A binder for this HTH marR-type domain-containing protein has to meet a chemically mixed surface. The site spans helices and the loops between them, where arginine and lysine side chains lie among acidic groups, nonpolar patches and exposed backbone. Covering it takes water away from polar groups, a cost that the binder must repay with suitable partners and a close fit.

The target sequence was: MMKQEQVRRLLVRAERARKHLMQPHFTRIGLTFGQGHARILDVLLARDHITQKELSDLCHMDVTTMSRSLDRLEESGYLVREKDPGCRRSYLICLTGDGAAEARRVRKVLEMVDDVIWNGLDQDEMEAFCGTMEKICRNLEECDFKFDEQEM

The starting design, a helical minibinder of 87 residues, was: SFLEDFLVFLDDMQAISLFRQAARKAQESGSERDYERAYRVFRALARAAKSGLYGGEPVYRYVVEELMEAAKDEGVSGIIELWKAEQ

Backbone model:
């Protein structure tokens, strides 16, 4: 019988292996930063010409950390900040041609990793896993658990 | 440890953001407890980066440099001196 603590350990093990698999491939395509920067490029490939605030919200990231990461990507030639003609106080984040090409290479790495993850799993197994994960997400998101200070 | 396991689920940017938030709280509160908590987060992240969690060089060096910059930005650069003294 599988114990609950073993499930947590398997999740950690899987994520560590996923990170380990991805990082050399990001390095191979010339991305010398971590996976968070790859995620920024992937998001921008789908939603170019958005504000830094919008990008921070999409990436669930504080504005200061996002700003520094964007500086790094701009220094690498992957994006530029353009003045928003509709708002003088904001800039639009725009992929360069090199940035769009790199974002597409990032996406290919992500697709390769997905192929590794699902290797040997059929459609029924994938659907069952996703359904289980959805139940787990709902349990966590809908939890109305409060710590009772009197119990402390 | 639970902190080490939790760090596995963060990418490099999220890790830096986590430290920045802890540092900001320490500066805002001025409490030794919050400062010590911010240092524990910094140390755990620097160790995780050194162990290759976010990749080898240059990614490891980038992460440590960004943690140091975050400490300076948030007004808790003394954390950098504590960390260097432990190296």
């Amino acid at each position: 019988m599988m114990k609950q603590e073993q499930v947590r350990r398997l999740l950690v093990r899987a994520e560590r292996a996923r990170k380990h698999l991805m990082q050399p491939h990001f390095t191979r395509i010339g991305l010398t930063f971590g996976q968070g920067h790859a995620r920024i490029l992937d998001v921008l490939l789908a939603r170019d010409h958005i504000t830094q605030k919008e990008l921070s919200d999409l990436c669930h990231m504080d504005v200061t950390t996002m700003s520094r990461s964007l500086d790094r990507l701009e220094e690498s030639g992957y994006l530029v900040r353009e003045k928003d003609p509709g708002c003088r106080r904001s800039y639009l984040i725009c992929l360069t041609g090199d940035g769009a090409a790199e974002a597409r290479r990032v996406r290919k790495v992500l697709e390769m990793v997905d192929d590794v993850i699902w290797n040997g799993l059929d459609q029924d197994e994938m659907e069952a896993f996703c359904g289980t994960m959805e139940k787990i997400c709902r349990n966590l998101e809908e939890c109305d658990f409060k710590f009772d200070e009197q119990e402390m | 440890s639970f902190l080490e396991d939790f760090l596995v689920f963060l990418d490099d940017m999220q890790a830096i953001s986590l430290f920045r938030q802890a540092a900001r709280k320490a500066q805002e509160s001025g409490s030794e407890r919050d400062y010590e908590r911010a240092y524990r987060v910094f140390r755990a992240l620097a160790r995780a980066a050194k162990s290759g969690l976010y990749g080898g060089e240059p990614v490891y060096r980038y992460v440590v440099e960004e943690l140091m910059e975050a400490a300076k930005d948030e007004g808790v650069s003394g954390i950098i001196e504590l960390w260097k003294a432990e190296q």

All structures and binding outcomes described here were computed, and none was measured experimentally. Each variant was made from the best design so far and compared with it, and every change was to the binder.

## Val8 and Tyr54

The first variant changed Val8 to Leu and Tyr54 to Arg. Val8, in helix 1, lay against the target's Val12, Glu15 and Arg16 and made a backbone hydrogen bond to its Lys19, while the loop residue Tyr54 grazed target Gln23. Predicted affinity was lower, and neither change was kept. Leu8 reproduced the contacts of valine, and Arg54 found no lasting partner. These small differences did not reveal which change was responsible.

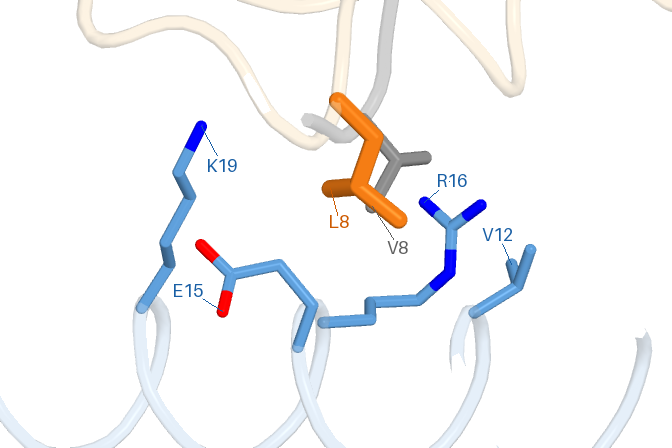
Val8 to Leu beside target Val12, Glu15, Arg16 and Lys19, with the old side chain in gray, the new one in orange and target residues in blue. Each close-up shows one of several predicted models, with close polar atoms joined by dashes; the discussion ignores those that don't recur across predictions.

## Phe2 and Glu69

Phe2 to Tyr altered a helix 1 residue with no regular target contact, and Glu69 to Gln a helix 4 residue that rested on target Arg68. Computed binding went up, and both changes were carried forward. Tyr2 brushed target Arg8 and Gln69 stayed against Arg68, although hydrogen bonds from binder Val8, Asp12 and Arg20 disappeared. The contacts offered no clear explanation for the gain, and neither change was tested alone.

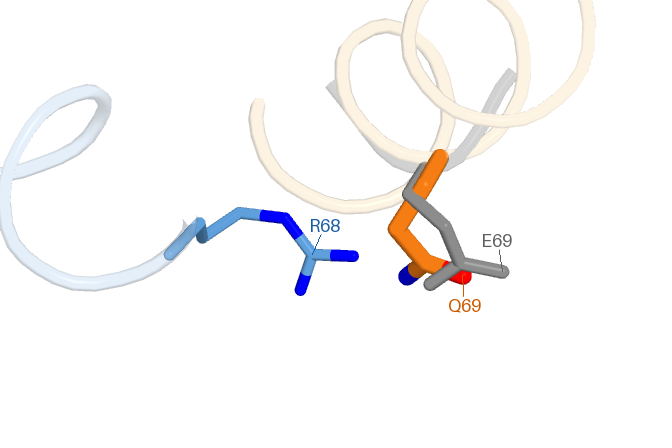
Glu69 to Gln next to target Arg68.

## Asp11 and Glu66

This variant combined Asp11 to Leu with Glu66 to Asp. Asp11, in the loop before helix 2, sat against the target's Gln35 and Gly36 and formed a salt bridge with its Arg39. Glu66, in helix 4, paired with target Arg68 and Arg72. The combination was computed to be strongly unfavorable and was dropped. The binder could no longer be placed reliably, so its new contacts were unknown. Leucine removes a charge and aspartate shortens the reach of another, so either change could have disturbed the pairing with arginine.

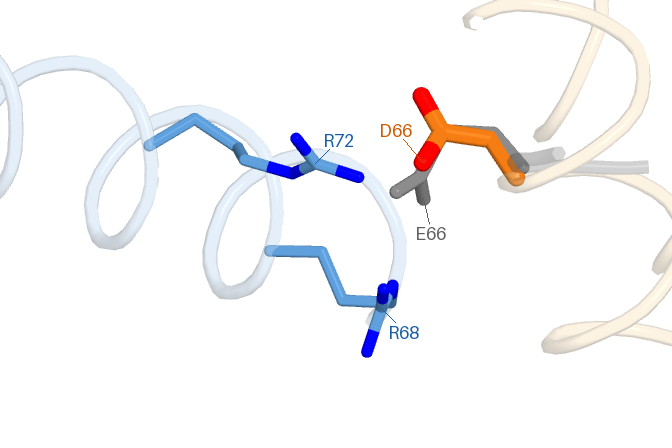
Glu66 to Asp near target Arg68 and Arg72, with the variant laid onto the earlier design's pose.

## Ser17 to Thr

Ser17 in helix 2 touched the target's Met61 and Thr65 and hydrogen-bonded to its Asp62. Changing Ser17 to Thr left predicted affinity essentially unchanged, and serine was retained. Thr17 lay against Met61 and Asp62 and bonded to both the side chain and the backbone of the latter. The preserved hydroxyl probably allowed it to do the same job, with no net benefit from the added methyl group.

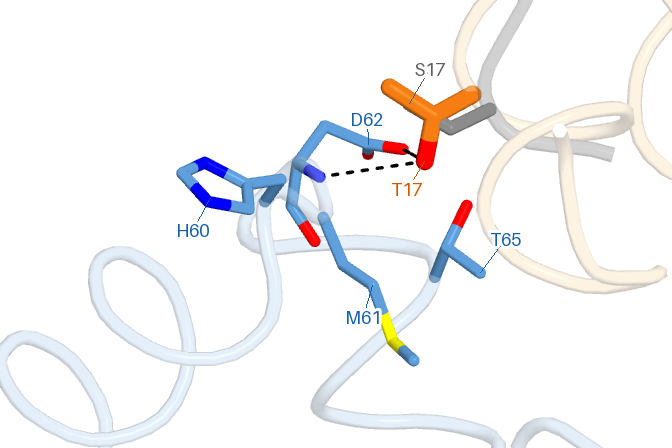
Ser17 to Thr among target His60, Met61, Asp62 and Thr65.

## Asp11 to Tyr

Asp11 to Tyr put an aromatic ring in place of the loop carboxylate that paired with target Arg39. Computed binding fell sharply, so aspartate stayed. No dependable bound arrangement emerged. Tyrosine can form hydrogen bonds, but it is neutral and much larger, and it probably neither replaced the salt bridge nor fitted well beside target Gln35 and Gly36.

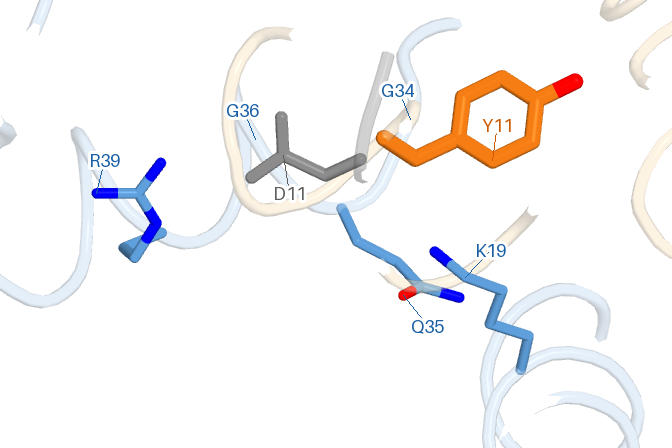
Asp11 to Tyr, superimposed on the earlier design's pose, with target Lys19, Gly34, Gln35, Gly36 and Arg39.

## Arg20 to Asn

Arg20 in helix 2 leaned on target Thr64, with its positive charge close to that of target Arg68. Changing Arg20 to Asn was predicted to diminish binding, and the change was set aside. Asn20 made only a glancing contact with target Thr65. Any relief from charge repulsion was apparently outweighed by the loss of a side chain long enough to reach Thr64.

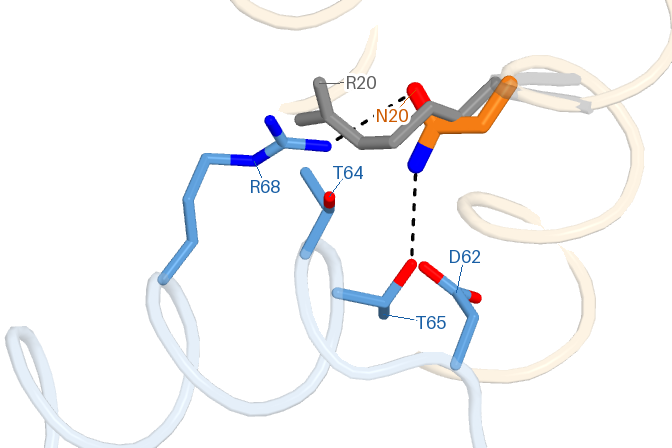
Arg20 to Asn facing target Asp62, Thr64, Thr65 and Arg68.

## Arg20 and Glu66

Arg20 to Leu was paired with Glu66 to Gln, replacing the residue on target Thr64 and the acid that engaged target Arg68 and Arg72. The variant had lower predicted affinity and was not kept. Leu20 lay against target Asp62, while Gln66 touched Arg68 without a salt bridge. Binder Arg24 gained a salt bridge to Asp62, but binder Ser17 lost its bond to that side chain. Neutralizing Glu66 was a plausible cost, though it could not be separated from the loss of Arg20.

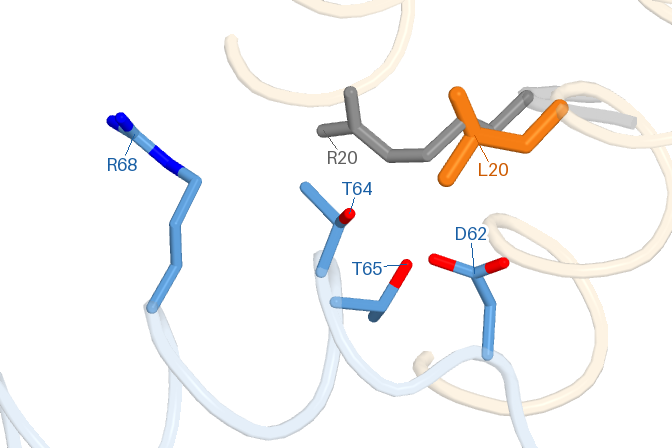
Arg20 to Leu with target Asp62, Thr64, Thr65 and Arg68.

## Val59 to Leu

Val59 to Leu lengthened a helix 4 side chain that rested on target Phe33. The change was predicted to boost binding, and this variant became the best design so far. Leu59 reached target Gly34 as well as Phe33, and binder Gln14 and Ser17 gained hydrogen bonds to the backbone of target Cys59 and Asp62, respectively. Fuller coverage of the loop, or a small resettling of the binder, may have accounted for the gain.

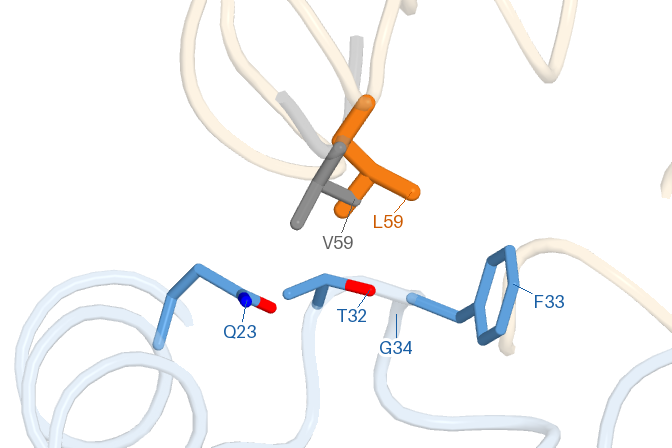
Val59 to Leu beside target Gln23, Thr32, Phe33 and Gly34.

## Ser17 to Leu

Binder Ser17 now bonded to both the backbone and the side chain of target Asp62. With Ser17 to Leu, predicted affinity was much lower, and the variant was discarded. Leu17 touched target Met61 and Asp62 but made no hydrogen bond, and the bond from binder Gln14 to target Cys59 also vanished. A bulky, branched hydrocarbon probably suited this close polar contact poorly.

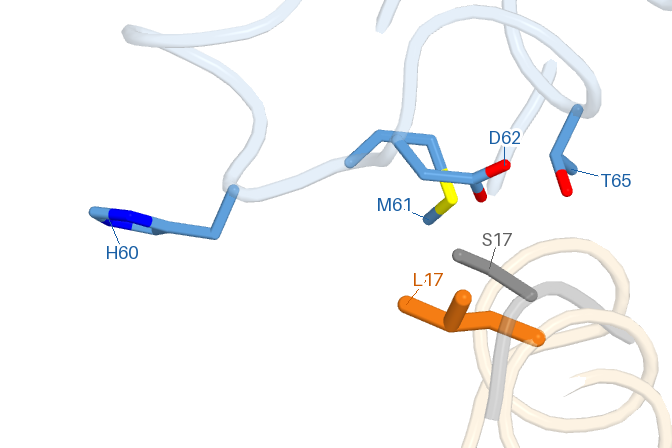
Ser17 to Leu against target His60, Met61, Asp62 and Thr65.

## Ser17 to Met

Ser17 to Met exchanged the same hydroxyl partner of target Asp62 for a long, flexible side chain. Computed binding went down, and serine again remained. Met17 contacted target Met61, Asp62 and Thr65 without hydrogen bonding. Its flexibility may explain why it cost less than leucine, while the tolerance of threonine pointed to the hydroxyl as the useful feature.

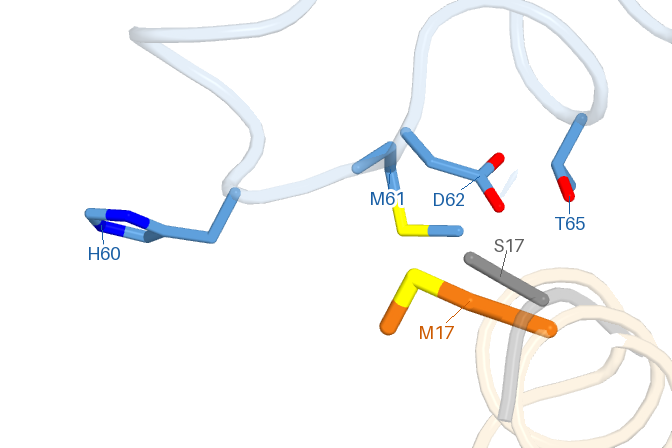
Ser17 to Met alongside target His60, Met61, Asp62 and Thr65.

## Gly55 to Thr

Gly55 to Thr added a side chain at a loop position that only skimmed target Gln23. It was computed to be unfavorable and was not adopted. Thr55 touched Gln23 just as lightly, and nearby binder Leu53 lost contact with target Lys19. Glycine permits backbone angles that threonine resists, so the change may have distorted the loop.

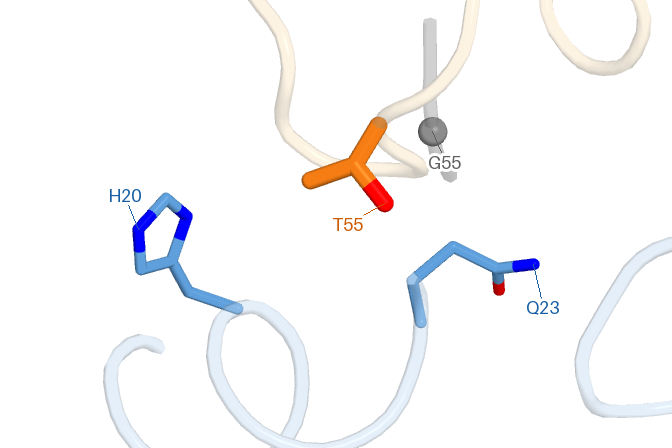
Gly55 to Thr near target His20 and Gln23.

## Asp11 to Met

Asp11 to Met placed a flexible, neutral side chain where aspartate met target Gln35, Gly36 and Arg39. Predicted affinity was far lower, and the change was rejected. Once more the binder had no well-defined position on the target. Branched, aromatic and flexible replacements had now all fared similarly (leucine alongside a second change), which suggested a need for the small, charged carboxylate.

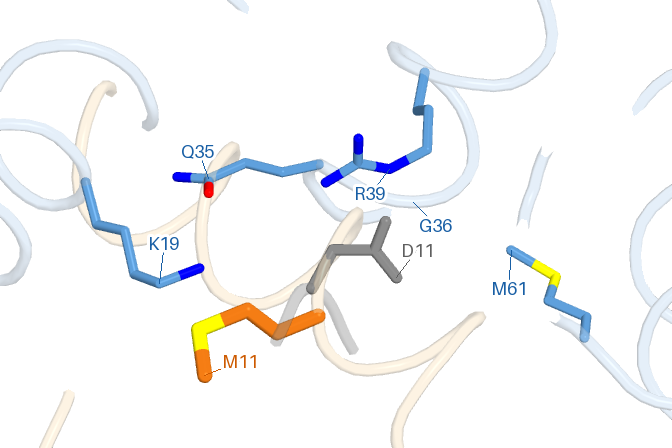
Asp11 to Met, overlaid on the earlier design's pose, with target Lys19, Gln35, Gly36, Arg39 and Met61.

## Phe9 and Glu66

Phe9 to Gly and Glu66 to Ser shortened side chains in separate helices. Phe9 in helix 1 covered target Leu11, Val12 and Glu15, and Glu66 paired with target Arg68 and Arg72. Together the changes were predicted to diminish binding greatly, and both were abandoned. Gly9 merely brushed target Lys19, and Ser66 scarcely reached Arg72. A new salt bridge from binder Asp73 to Arg68 apparently could not offset the combined loss of nonpolar packing and charge pairing.

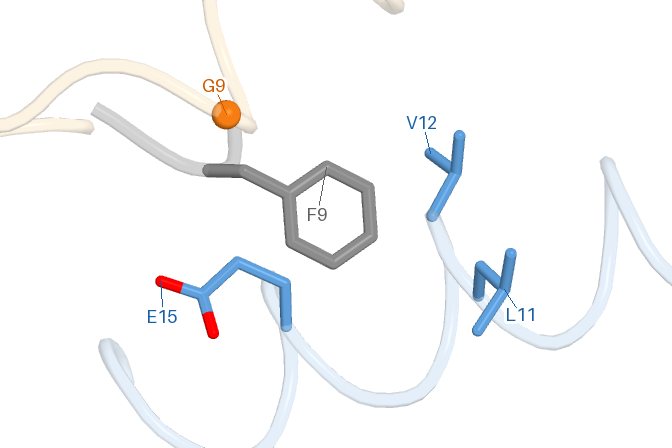
Phe9 to Gly opposite target Leu11, Val12 and Glu15.

## Leu10 and Tyr54

Leu10 to His and Tyr54 to Arg both fell in loops. Leu10 made a backbone hydrogen bond to target Lys19, and Tyr54 lightly touched target Gln23. Computed binding declined, leaving the best design so far in place. His10 kept the backbone bond, Arg54 had no stable contact, and binder Leu53 came away from Lys19. Both variants containing Arg54 had lost ground, which cast suspicion on it, but it was never tested alone.

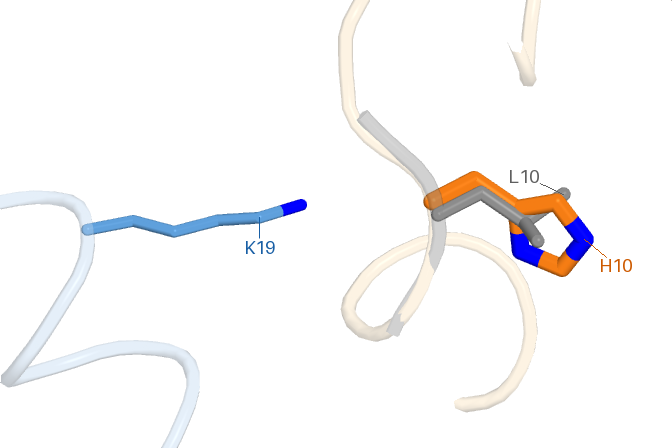
Leu10 to His next to target Lys19.

## Met13 to Gly

Met13 to Gly removed a helix 2 side chain that lay against target Gly36, His37 and Met61. Predicted affinity was higher, and the change was carried forward. Gly13 made only faint contact with target Gly36, Met61 and Thr65, but binder Asp12 gained a hydrogen bond to the backbone of target Gln35, and binder Gln14 reached target His60. Although glycine usually destabilizes a helix, removing bulk here may have let its neighbors settle more favorably against the target loops.

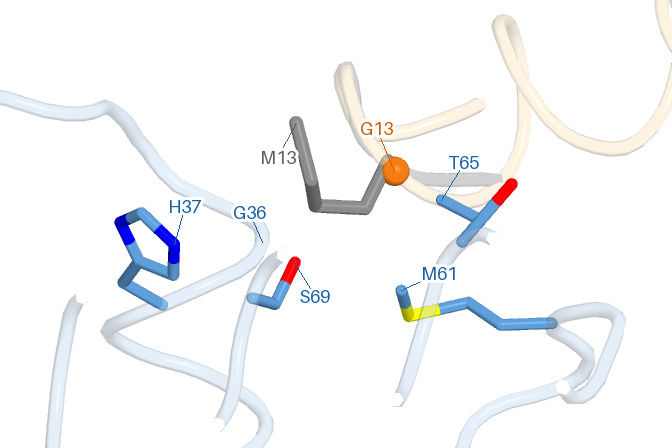
Met13 to Gly amid target Gly36, His37, Met61, Thr65 and Ser69.

## Tyr39, Leu45 and Leu59

This variant combined Tyr39 to Leu, Leu45 to Ile and Leu59 to Val. The first two positions, in helix 3, had no persistent target contact, whereas Leu59 by now touched target Gln23, Thr32, Phe33 and Gly34. The set was computed to be favorable and was kept. Leu39 and Ile45 did not engage the target either, and Val59 retained only Gly34, so the contacts did not explain the gain. Since leucine had earlier outperformed valine at position 59, the helix 3 changes may have helped the binder's own packing, or the preference may have shifted once Met13 was gone.

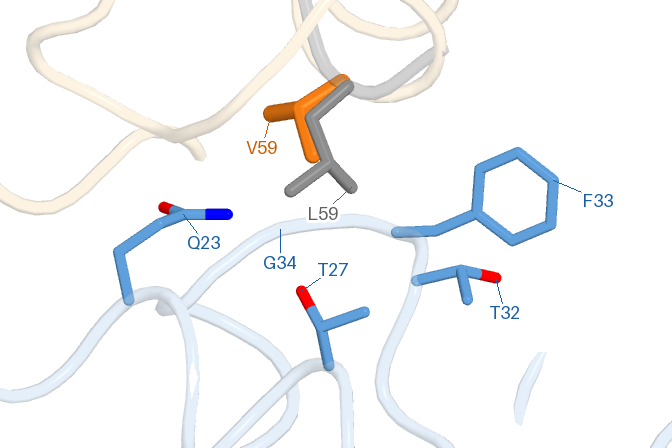
Leu59 to Val beside target Gln23, Thr27, Thr32, Phe33 and Gly34.

## What the predictions favored

That last variant was the best overall, with a confidently modelled interface and a predicted affinity far above that of the starting design. It carried Phe2 to Tyr, Met13 to Gly, Tyr39 to Leu, Leu45 to Ile and Glu69 to Gln, with position 59 back at valine.

Its sequence was: SYLEDFLVFLDDGQAISLFRQAARKAQESGSERDYERALRVFRAIARAAKSGLYGGEPVYRYVVEELMQAAKDEGVSGIIELWKAEQ

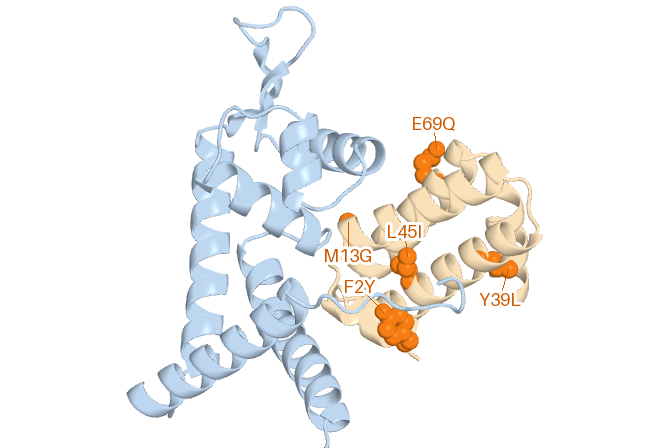
The final complex, with the target in pale blue, the binder in pale orange and side chains that differ from the start as orange spheres.

The predictions most clearly favored small polar residues against the target's loops: aspartate at binder position 11 to pair with target Arg39, and serine or threonine at 17 to bond with target Asp62. Between them, binder Asp12, which was never varied, bonded to the backbone of target Gln35 and Gly36, and glycine was preferred to methionine at 13. Arginine at 20, reaching target Thr64 and Thr65, was favored over asparagine despite the nearby positive charge.

Combined changes gave less direct support for a large nonpolar residue at binder position 9, over target Leu11 and Val12, and for glutamate at 66, facing target Arg68 and Arg72. Position 59 accommodated valine or leucine, depending on context. The predictions argued against threonine in place of binder Gly55, tentatively against arginine at 54, and most firmly against bulky neutral side chains at 11 and 17.